Mutating a nanobody against an iron-sulfur flavoprotein

The target, an iron-sulfur flavoprotein from Pyrodictiaceae: MGSVKVLGVNGSPRKYGNTFKMLWLALRGADDLGAETRLIHLYDYHLEPCMACYSDNLYECHFPKACPLYERGDKFRELAEAVLWADAIVFATPVYWFMASGKLKTFIDRLTALENMIYHTGRSLLDGKVAGVIAAGEEAGAANALSWMLLTLNMMGFHVPAWGAAYYHGRGDVLENEQATLDAYNVGVAVVRLVKALRGEHAGSEPWYRLDVRERVADLVEELRKIAEEEKEKARETRPWLL

The starting nanobody: QVQLQESGGGLVQAGGSLRLSCAASGGTISINNLAWFRQAPGKAREFAAGIRLITDDTDYEDSVKGRFTISRDNAKNTMYLQMNSLKPEDTAVYYCAASKRILPPGEYRPESMDYWGKGTQVTVSS

Predicted structure:
Amino acid sequence: MGSVKVLGVNGSPRKYGNTFKMLWLALRGADDLGAETRLIHLYDYHLEPCMACYSDNLYECHFPKACPLYERGDKFRELAEAVLWADAIVFATPVYWFMASGKLKTFIDRLTALENMIYHTGRSLLDGKVAGVIAAGEEAGAANALSWMLLTLNMMGFHVPAWGAAYYHGRGDVLENEQATLDAYNVGVAVVRLVKALRGEHAGSEPWYRLDVRERVADLVEELRKIAEEEKEKARETRPWLL
Amino acid sequence: QVQLQESGGGLVQAGGSLRLSCAASGGTISINNLAWFRQAPGKAREFAAGIRLITDDTDYEDSVKGRFTISRDNAKNTMYLQMNSLKPEDTAVYYCAASKRILPPGEYRPESMDYWGKGTQVTVSS
């Protein structure tokens, strides 16, 4: 028992863009409710596309069995350990062609190893976990990406709370959009609330969407501007062709 | 920016004990592994002890197993290295290091670390 454990999954290659910014705010929303939070950036890990072993033999794909892809330097095992640690996961993606990034889609496909444990032990390793979702894009497609993520995660056994989804459509900086930043923060609130409710620990009438945190979110936005600028400067070393 | 600050170094006689601390601040949400490295005079910086924050699994270099214990206090963002039965060979600058990536066992190498402290001197006299 103990604090709620919330994992943020950044599906963007950018550690300074709108996807990251919204995810960071969600994790601070969780942290403000006493959660222990962790953040992983999927593009920091080599991930191979799933080889569909499950389709050939229902019982072939399971965890913690070593996936053959690990011999190619694939790092799914380390990411799976983070998933197992978490009570709740906030998945954040840029909108690439009306959908999640290929990296996030690959990661979700690889979660089959955890879900498939229902056939090995009678219980999925995702059973009982909570999910929140974030999508950030320039013009359109965030609703499509979110809808797909919500359906997929629910069908993989995640609980999804009310207000557990947030999006941003815009070419500008999401930090200039008060409603988008408030919504992102509240994804973190919502997933923590649901974990507590499932544990029977939450009592009273505390709201699942907090309007009373606008000043708190404004302060966090100013802190995040500095963090994002630092991350953008580091990106000159890893993405010099873009900056 | 993540900053790591070591403390607790000093002079101790062989057979004695020291406890090192490493306080982490700034952007620590993205830190997934913490480690202690050490550098003896004239030698390369080498791994001593590490901890994976998601599992609390620990890993130790063979020469310190059973004598050193790594631990952490998540609420304080602080890592500790309890060093017992110290030997003159343990004399080194001890560095706190952190990685954004989740590292598998056996992959605590200097090139896997994203952030470093400035180090604290441990001197074990005979």
């Amino acid at each position: 028992m103990g604090s709620v454990k919330v994992l943020g999954v950044n599906g963007s290659p950018r550690k300074y863009g709108n996807t990251f910014k919204m995810l960071w705010l969600a994790l601070r929303g969780a942290d403000d409710l006493g959660a222990e939070t962790r953040l992983i950036h999927l593009y920091d890990y080599h991930l191979e596309p799933c080889m569909a072993c499950y389709s050939d033999n229902l019982y072939e794909c399971h965890f913690p069995k070593a996936c053959p892809l690990y011999e190619r330097g694939d790092k799914f095992r380390e990411l799976a350990e983070a998933v197992l640690w978490a009570d709740a996961i906030v998945f954040a993606t840029p909108v690439y062609w009306f959908m999640a990034s290929g990296k996030l889609k690959t990661f979700i496909d690889r979660l089959t190893a955890l879900e498939n444990m229902i056939y090995h032990t009678g219980r999925s390793l995702l059973d009982g976990k909570v999910a929140g979702v974030i999508a950030a894009g320039e013009e359109a497609g965030a609703a499509n990406a979110l809808s797909w993520m919500l359906l997929t995660l629910n069908m993989m056994g995640f609980h999804v709370p009310a207000w557990g989804a947030a999006y941003y459509h815009g070419r500008g900086d999401v930090l200039e959009n008060e409603q988008a930043t408030l919504d992102a923060y509240n994804v973190g609130v919502a997933v923590v609330r649901l974990v507590k409710a499932l544990r029977g620990e939450h009592a009273g009438s505390e709201p699942w969407y907090r309007l009373d945190v606008r000043e708190r979110v404004a302060d966090l936005v100013e802190e995040l501007r500095k963090i994002a600028e630092e991350e953008k400067e580091k990106a000159r070393e890893t993405r010099p062709w873009l900056l | 920016q993540v900053q790591l600050q070591e403390s607790g170094g000093g002079l101790v006689q062989a057979g004695g004990s020291l406890r090192l601390s490493c306080a982490a601040s700034g952007g620590t949400i993205s830190i997934n592994n913490l480690a202690w490295f050490r550098q003896a005079p004239g030698k390369a910086r080498e791994f001593a002890a590490g901890i994976r924050l998601i599992t609390d699994d620990t890993d130790y270099e063979d020469s310190v197993k059973g004598r050193f214990t790594i631990s952490r206090d998540n609420a304080k963002n602080t890592m500790y290295l309890q060093m017992n039965s110290l030997k003159p060979e343990d004399t080194a600058v001890y560095y706190c290091a952190a990685s954004k990536r989740i590292l598998p066992p056996g992959e605590y190498r200097p090139e896997s670390m994203d952030y470093w402290g400035k180090g604290t001197q441990v001197t074990v006299s005979s």

The site spanned the target's strand from Glu36 to His41, the adjoining Asp44 and Tyr45, and helical surfaces around Glu78 to Trp85 and Glu230 to Lys234. The binder's CDR1 lay along the strand, CDR2 faced the target's Arg38 and Trp85, and CDR3 reached from its Glu78 to its Lys234. Numbering runs sequentially along each chain, without an antibody scheme. All structures and binding effects described here were computed, and none was measured.

The first candidate, Ile29Lys in CDR1, came out far behind the starting sequence in the prediction. The isoleucine had rested against the target's Leu27 and Thr37 and shared a backbone hydrogen bond with its Leu39. The mutant could not be placed reliably, perhaps because a charged side chain suits this partly hydrophobic patch poorly.

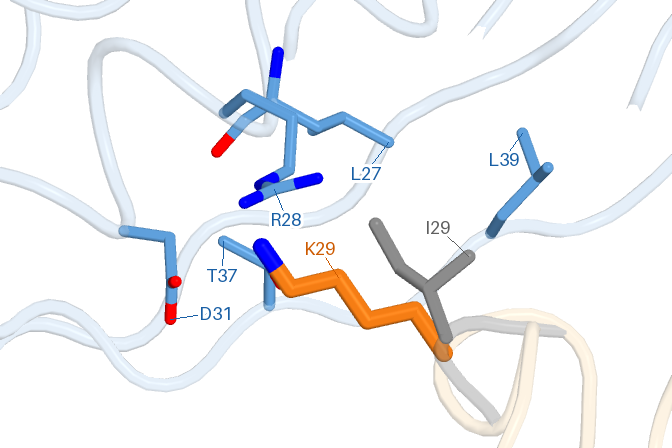
Ile29Lys overlaid on the parent's pose near target Leu27, Thr37 and Leu39, with the old side chain gray, the new one orange and target residues blue. The close-ups each come from a single predicted structure, whose polar contacts are dashed; a bond that most other predictions lack is treated as absent in the text.

Asn32Gly, also in CDR1, fell far behind as well. The asparagine had hydrogen-bonded to the backbone of target Leu39, and without it the binding mode became uncertain. Glycine probably both removed an anchor and loosened the loop.

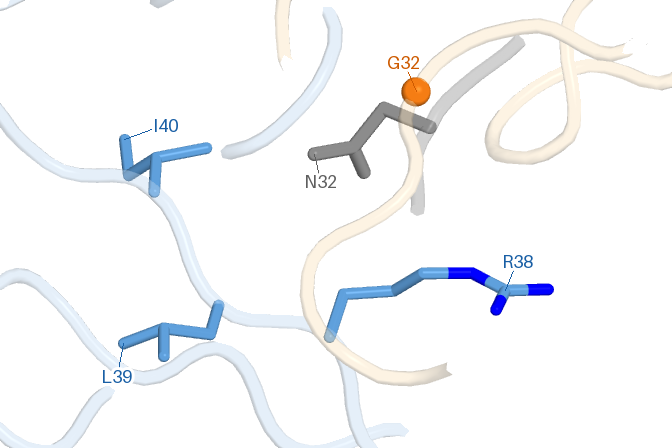
Asn32Gly overlaid on the parent's pose beside target Arg38, Leu39 and Ile40.

Leu53Phe/Pro104Glu, in CDR2 and CDR3, came out behind. Phenylalanine leaned on target Arg38 as leucine had. The new glutamate kept proline's contact with target Glu78 but brought negative charge near both that residue and Glu81. Repulsion is a plausible cause, although the mutations were not separated.

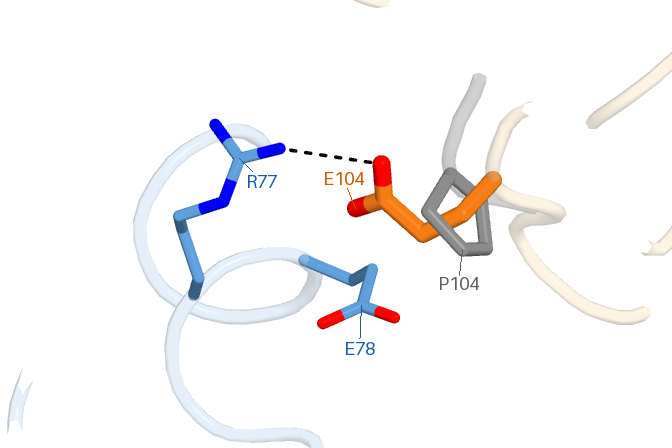
Pro104Glu beside target Arg77 and Glu78.

The prediction put Leu53Ser/Tyr115Lys far behind, with no dependable placement on the target. Serine offered less surface to target Arg38, while at the end of CDR3 lysine put a positive charge where tyrosine had hydrogen-bonded to target Lys234. Either could have been responsible.

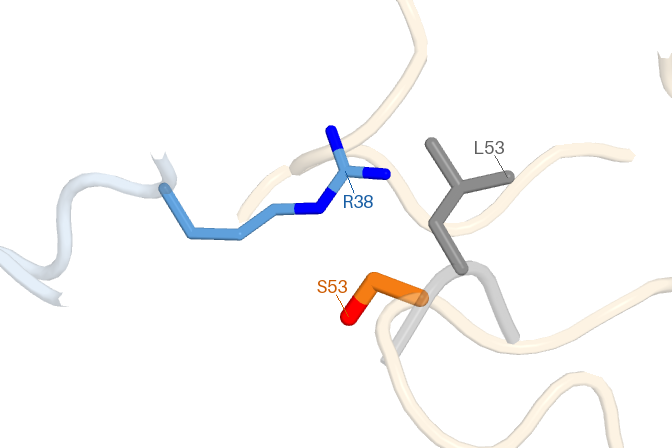
Leu53Ser overlaid on the parent's pose next to target Arg38.

Arg101Glu in CDR3 also trailed by a wide margin. The arginine had lain against the target's Asp44 and Tyr45, and the mutant had no well-defined binding mode. A shorter, acidic side chain would be expected to cover the ring less well and repel the aspartate.

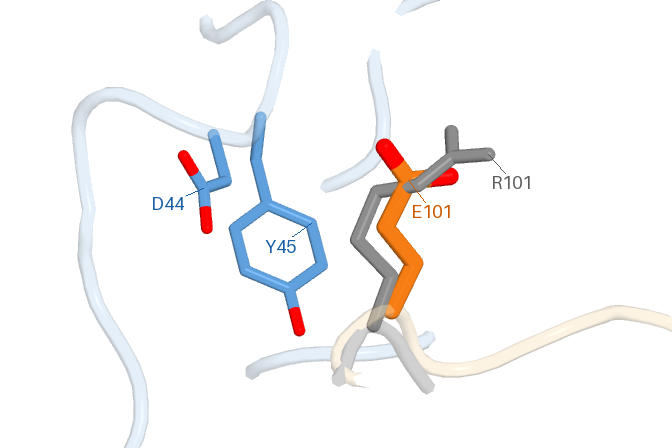
Arg101Glu overlaid on the parent's pose near target Asp44 and Tyr45.

Lys100Gln, one position earlier, came out ahead in the prediction. The lysine had formed a salt bridge with target Glu231, but sat close to the target's positively charged Lys15 and Lys234. Glutamine gave up the bridge and hydrogen-bonded to Lys15, and the backbone of binder Ile31 gained a bond to target Arg38. Relieving the repulsion apparently outweighed the lost ion pair. This candidate became the parent sequence.

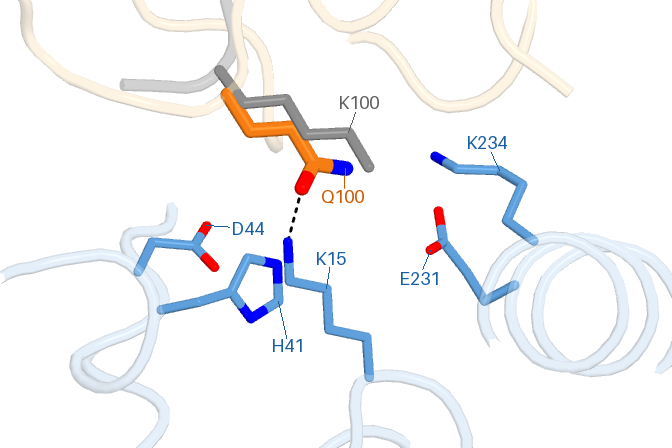
Lys100Gln among target Lys15, Glu231 and Lys234.

Leu53Ser/Tyr115Val finished far behind the new parent and could not be positioned with confidence. Valine cannot make tyrosine's hydrogen bond to target Lys234, but serine was again present opposite target Arg38, so the cause remained ambiguous.

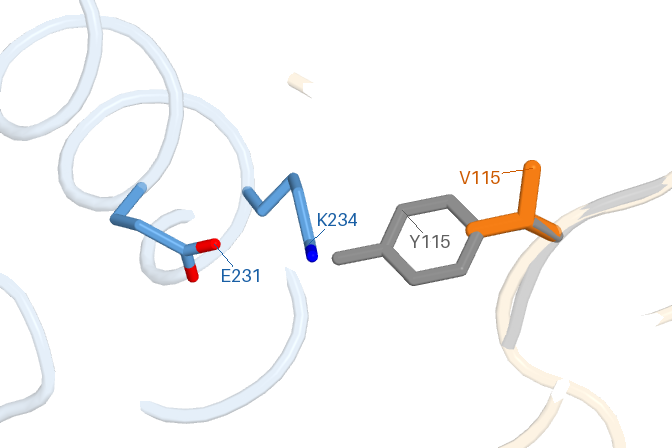
Tyr115Val overlaid on the parent's pose near target Glu231 and Lys234.

Ile29Tyr moved ahead in the prediction. The backbone bond to target Leu39 survived, while the side chain traded the target's Leu27 and Thr37 for its Trp24, Arg28 and Leu39, adding a hydrogen bond to Trp24. Binder Asn74, in the framework, also regained a bond to target Glu36 seen in the starting model. A neutral ring with a polar tip seems to suit this patch much better than lysine did. Tyr29 joined Gln100 in the parent sequence.

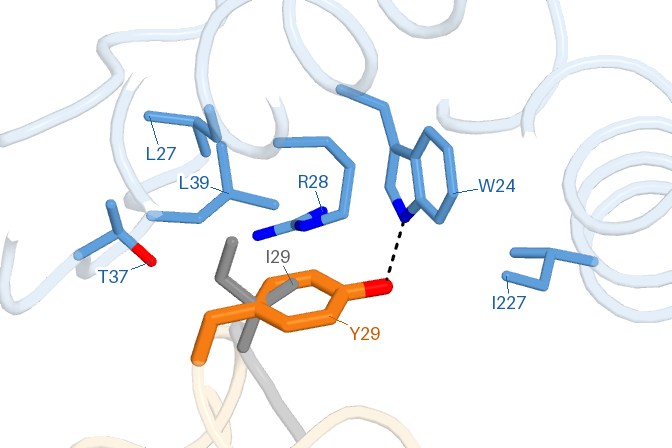
Ile29Tyr with target Trp24, Arg28 and Leu39.

Arg52Tyr/Tyr115Trp came out far behind. In CDR2, arginine's salt bridge to target Glu81 gave way to a tyrosine that only grazed the target's Glu78, Glu81 and Ala82. Tryptophan lost the bond to target Lys234 and found no lasting replacement. Both polar losses may have contributed.

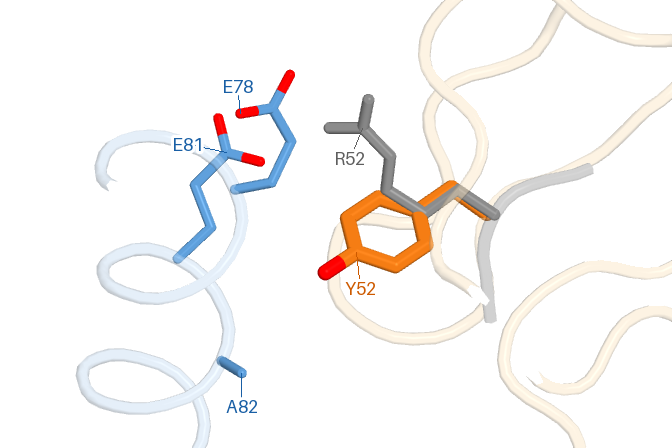
Arg52Tyr near target Glu78, Glu81 and Ala82.

With Ile31Trp in CDR1, the candidate again dropped far behind. The backbone bond to target Arg38 persisted, yet binder Thr55 lost contact with target Glu81 and binder Asn74 lost its bond to target Glu36. The local contacts do not explain so large a fall, though the bulky ring may have disturbed neighbouring loops.

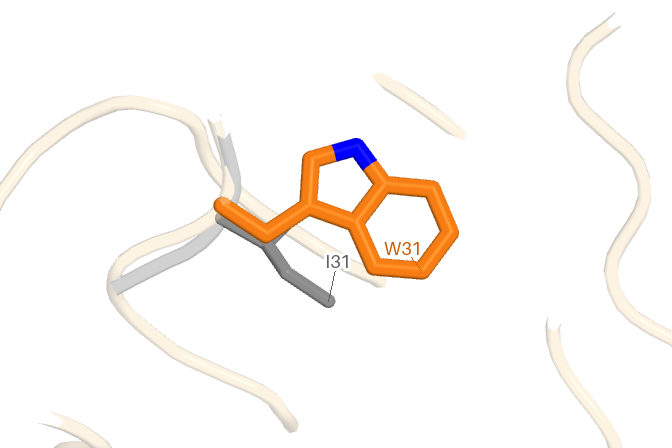
Ile31Trp, with no target residue close enough to be drawn.

Tyr115Asp came out behind in the prediction. An acid might seem a natural partner for target Lys234, but aspartate made no persistent contact, probably because it is too short to reach as tyrosine had. The bond from binder Asn74 to target Glu36 also disappeared.

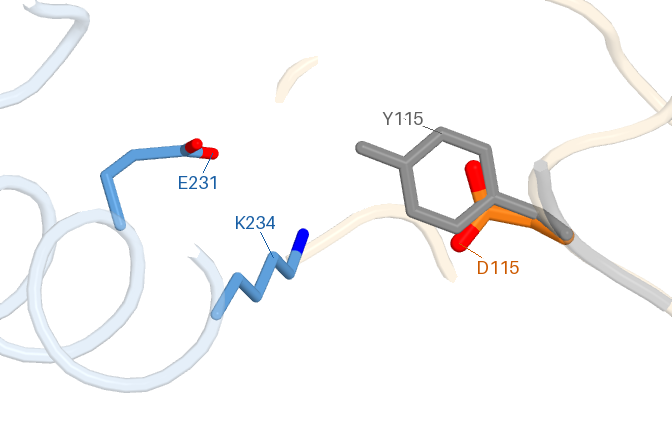
Tyr115Asp near target Glu231 and Lys234.

Leu53Pro finished about level with the parent. Proline rested against target Arg38 just as leucine had, suggesting that a compact nonpolar side chain was enough here. The parent sequence kept its leucine.

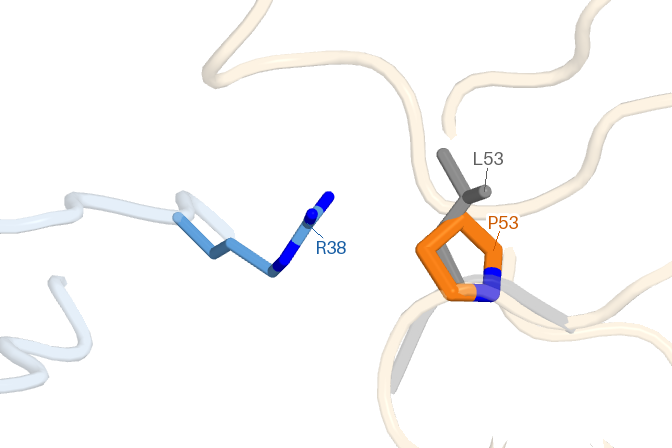
Leu53Pro against target Arg38.

Leu53Arg/Tyr115Glu landed far behind. The longer glutamate did form a salt bridge with target Lys234, but the new arginine faced the like-charged target Arg38. The bonds from binder Ile31 to that arginine and from binder Asn74 to target Glu36 were lost. Repulsion at position 53 is the likelier explanation, though neither mutation was tested alone.

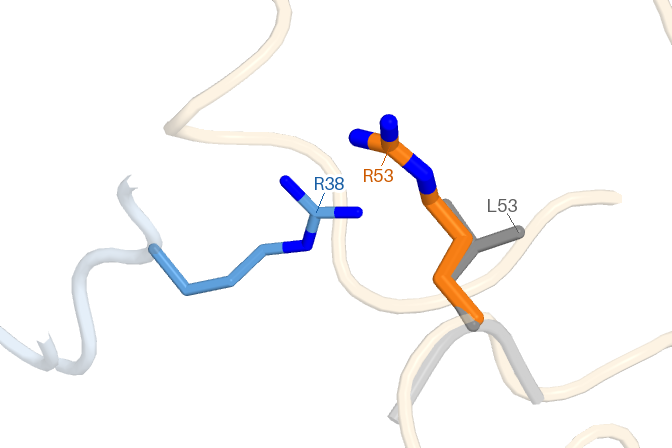
Leu53Arg beside target Arg38.

Asn33Ser/Ile54Val, in CDR1 and CDR2, came out ahead in the prediction. Neither asparagine nor serine at position 33 touched the target consistently. Valine kept isoleucine's contacts with the target's Glu81, Ala82 and Trp85 but no longer reached its Arg38, and binder Asp57 now lay near the like-charged target Glu81. These contacts give no clear reason for the gain, and neither mutation can take sole credit. Both were carried into the parent sequence.

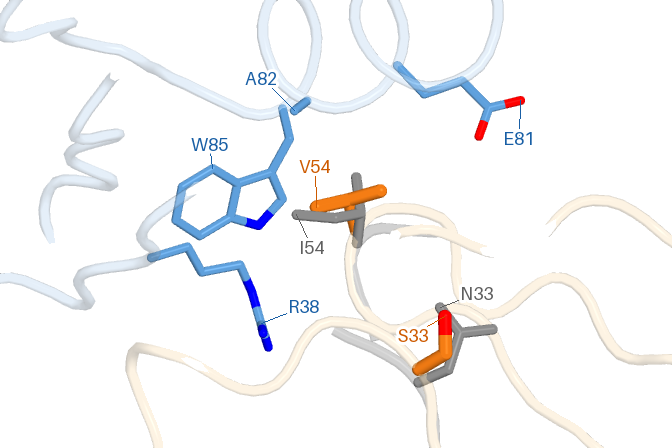
Ile54Val and Asn33Ser, with target Arg38, Glu81, Ala82 and Trp85.

Tyr29Gly/Pro104Asn fell far behind that parent. Glycine kept the backbone bond to target Leu39 but lost everything the ring had made with the target's Trp24, Arg28 and Leu39. Asparagine added a hydrogen bond to target Glu78 and binder Gln100 gained one to target Glu231, while binder Arg101 left target Tyr45. The new bonds apparently could not offset the missing ring, and removing proline may also have loosened CDR3.

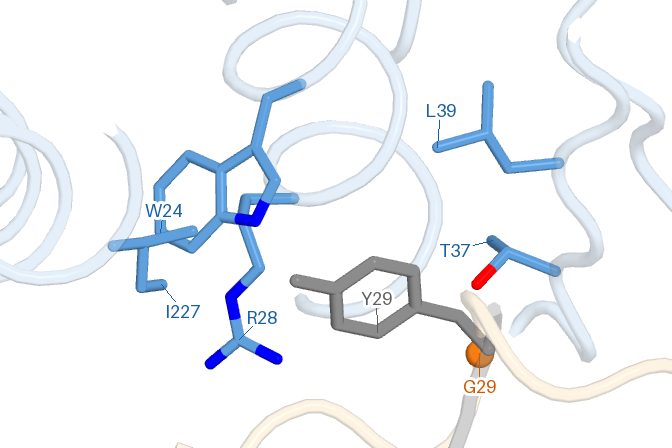
Tyr29Gly near target Trp24, Arg28 and Leu39.

Ile31Gln/Leu53Gln was also far behind in the prediction. Position 31 lost its backbone bond to target Arg38, and the glutamine at 53 only brushed that arginine. Binder Tyr29 shifted toward the target's Leu27 and Thr37, giving up its hydrogen bonds to Trp24 and Leu39. The pair seems to have unseated CDR1 from the strand.

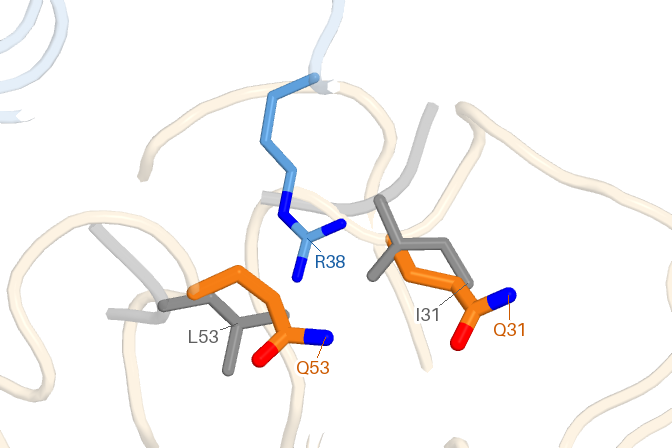
Leu53Gln and Ile31Gln, with target Arg38.

Val54Asn came out behind. Asparagine still touched the target's Ala82 and Trp85, lost its Glu81 and hydrogen-bonded to its Arg38. Binder Leu53 exchanged its packing against that arginine for a backbone bond, and binder Ile31 lost its own bond there. An amide is probably a poorer match than valine for the nonpolar alanine and tryptophan surface.

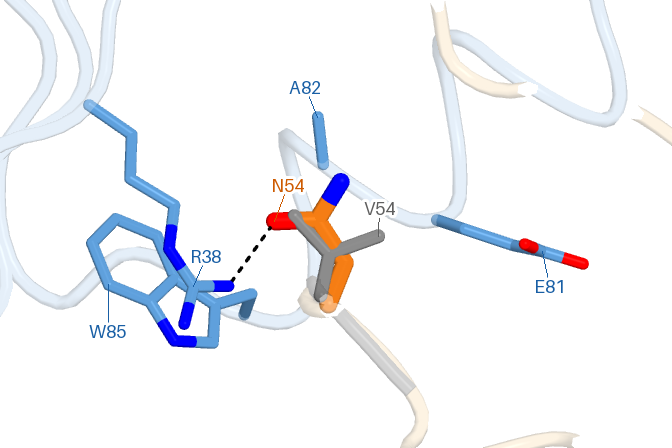
Val54Asn among target Arg38, Glu81, Ala82 and Trp85.

The best design was therefore Ile29Tyr/Asn33Ser/Ile54Val/Lys100Gln, which came out far ahead of the start in the prediction and had a confidently modelled interface.

Its sequence: QVQLQESGGGLVQAGGSLRLSCAASGGTYSINSLAWFRQAPGKAREFAAGIRLVTDDTDYEDSVKGRFTISRDNAKNTMYLQMNSLKPEDTAVYYCAASQRILPPGEYRPESMDYWGKGTQVTVSS

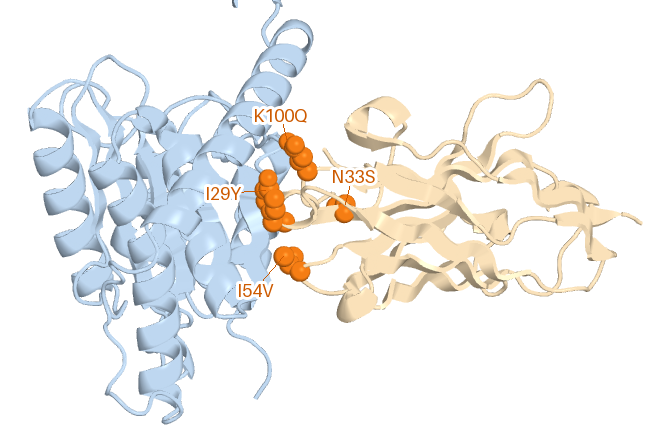
The whole final complex, with the target pale blue, the binder pale orange and side chains that differ from the start as orange spheres.

The predictions favor a binder whose CDR1 stays hydrogen-bonded to the target strand at Arg38 and Leu39, with tyrosine at 29 against target Trp24 and Arg28, isoleucine at 31 and asparagine at 32. In CDR2 they favor modest nonpolar side chains, leucine or proline at 53 against target Arg38 and valine at 54 against target Ala82 and Trp85, the valine having been tested only alongside Ser33. Arginine at 52 looks worth keeping for its salt bridge to target Glu81, although it too was changed only in combination.

In CDR3 they favor neutral glutamine at 100 among the target's lysines, arginine at 101 over target Asp44 and Tyr45, and tyrosine at 115 reaching target Lys234. Proline at 104, beside target Glu78, was never bettered. The things to avoid appear to be lysine at 29, tryptophan at 31, glycine in place of a contacting CDR1 residue, and any charge facing its like on the target. New hydrogen bonds or salt bridges did not rescue candidates that gave up nonpolar packing or the hold on the strand.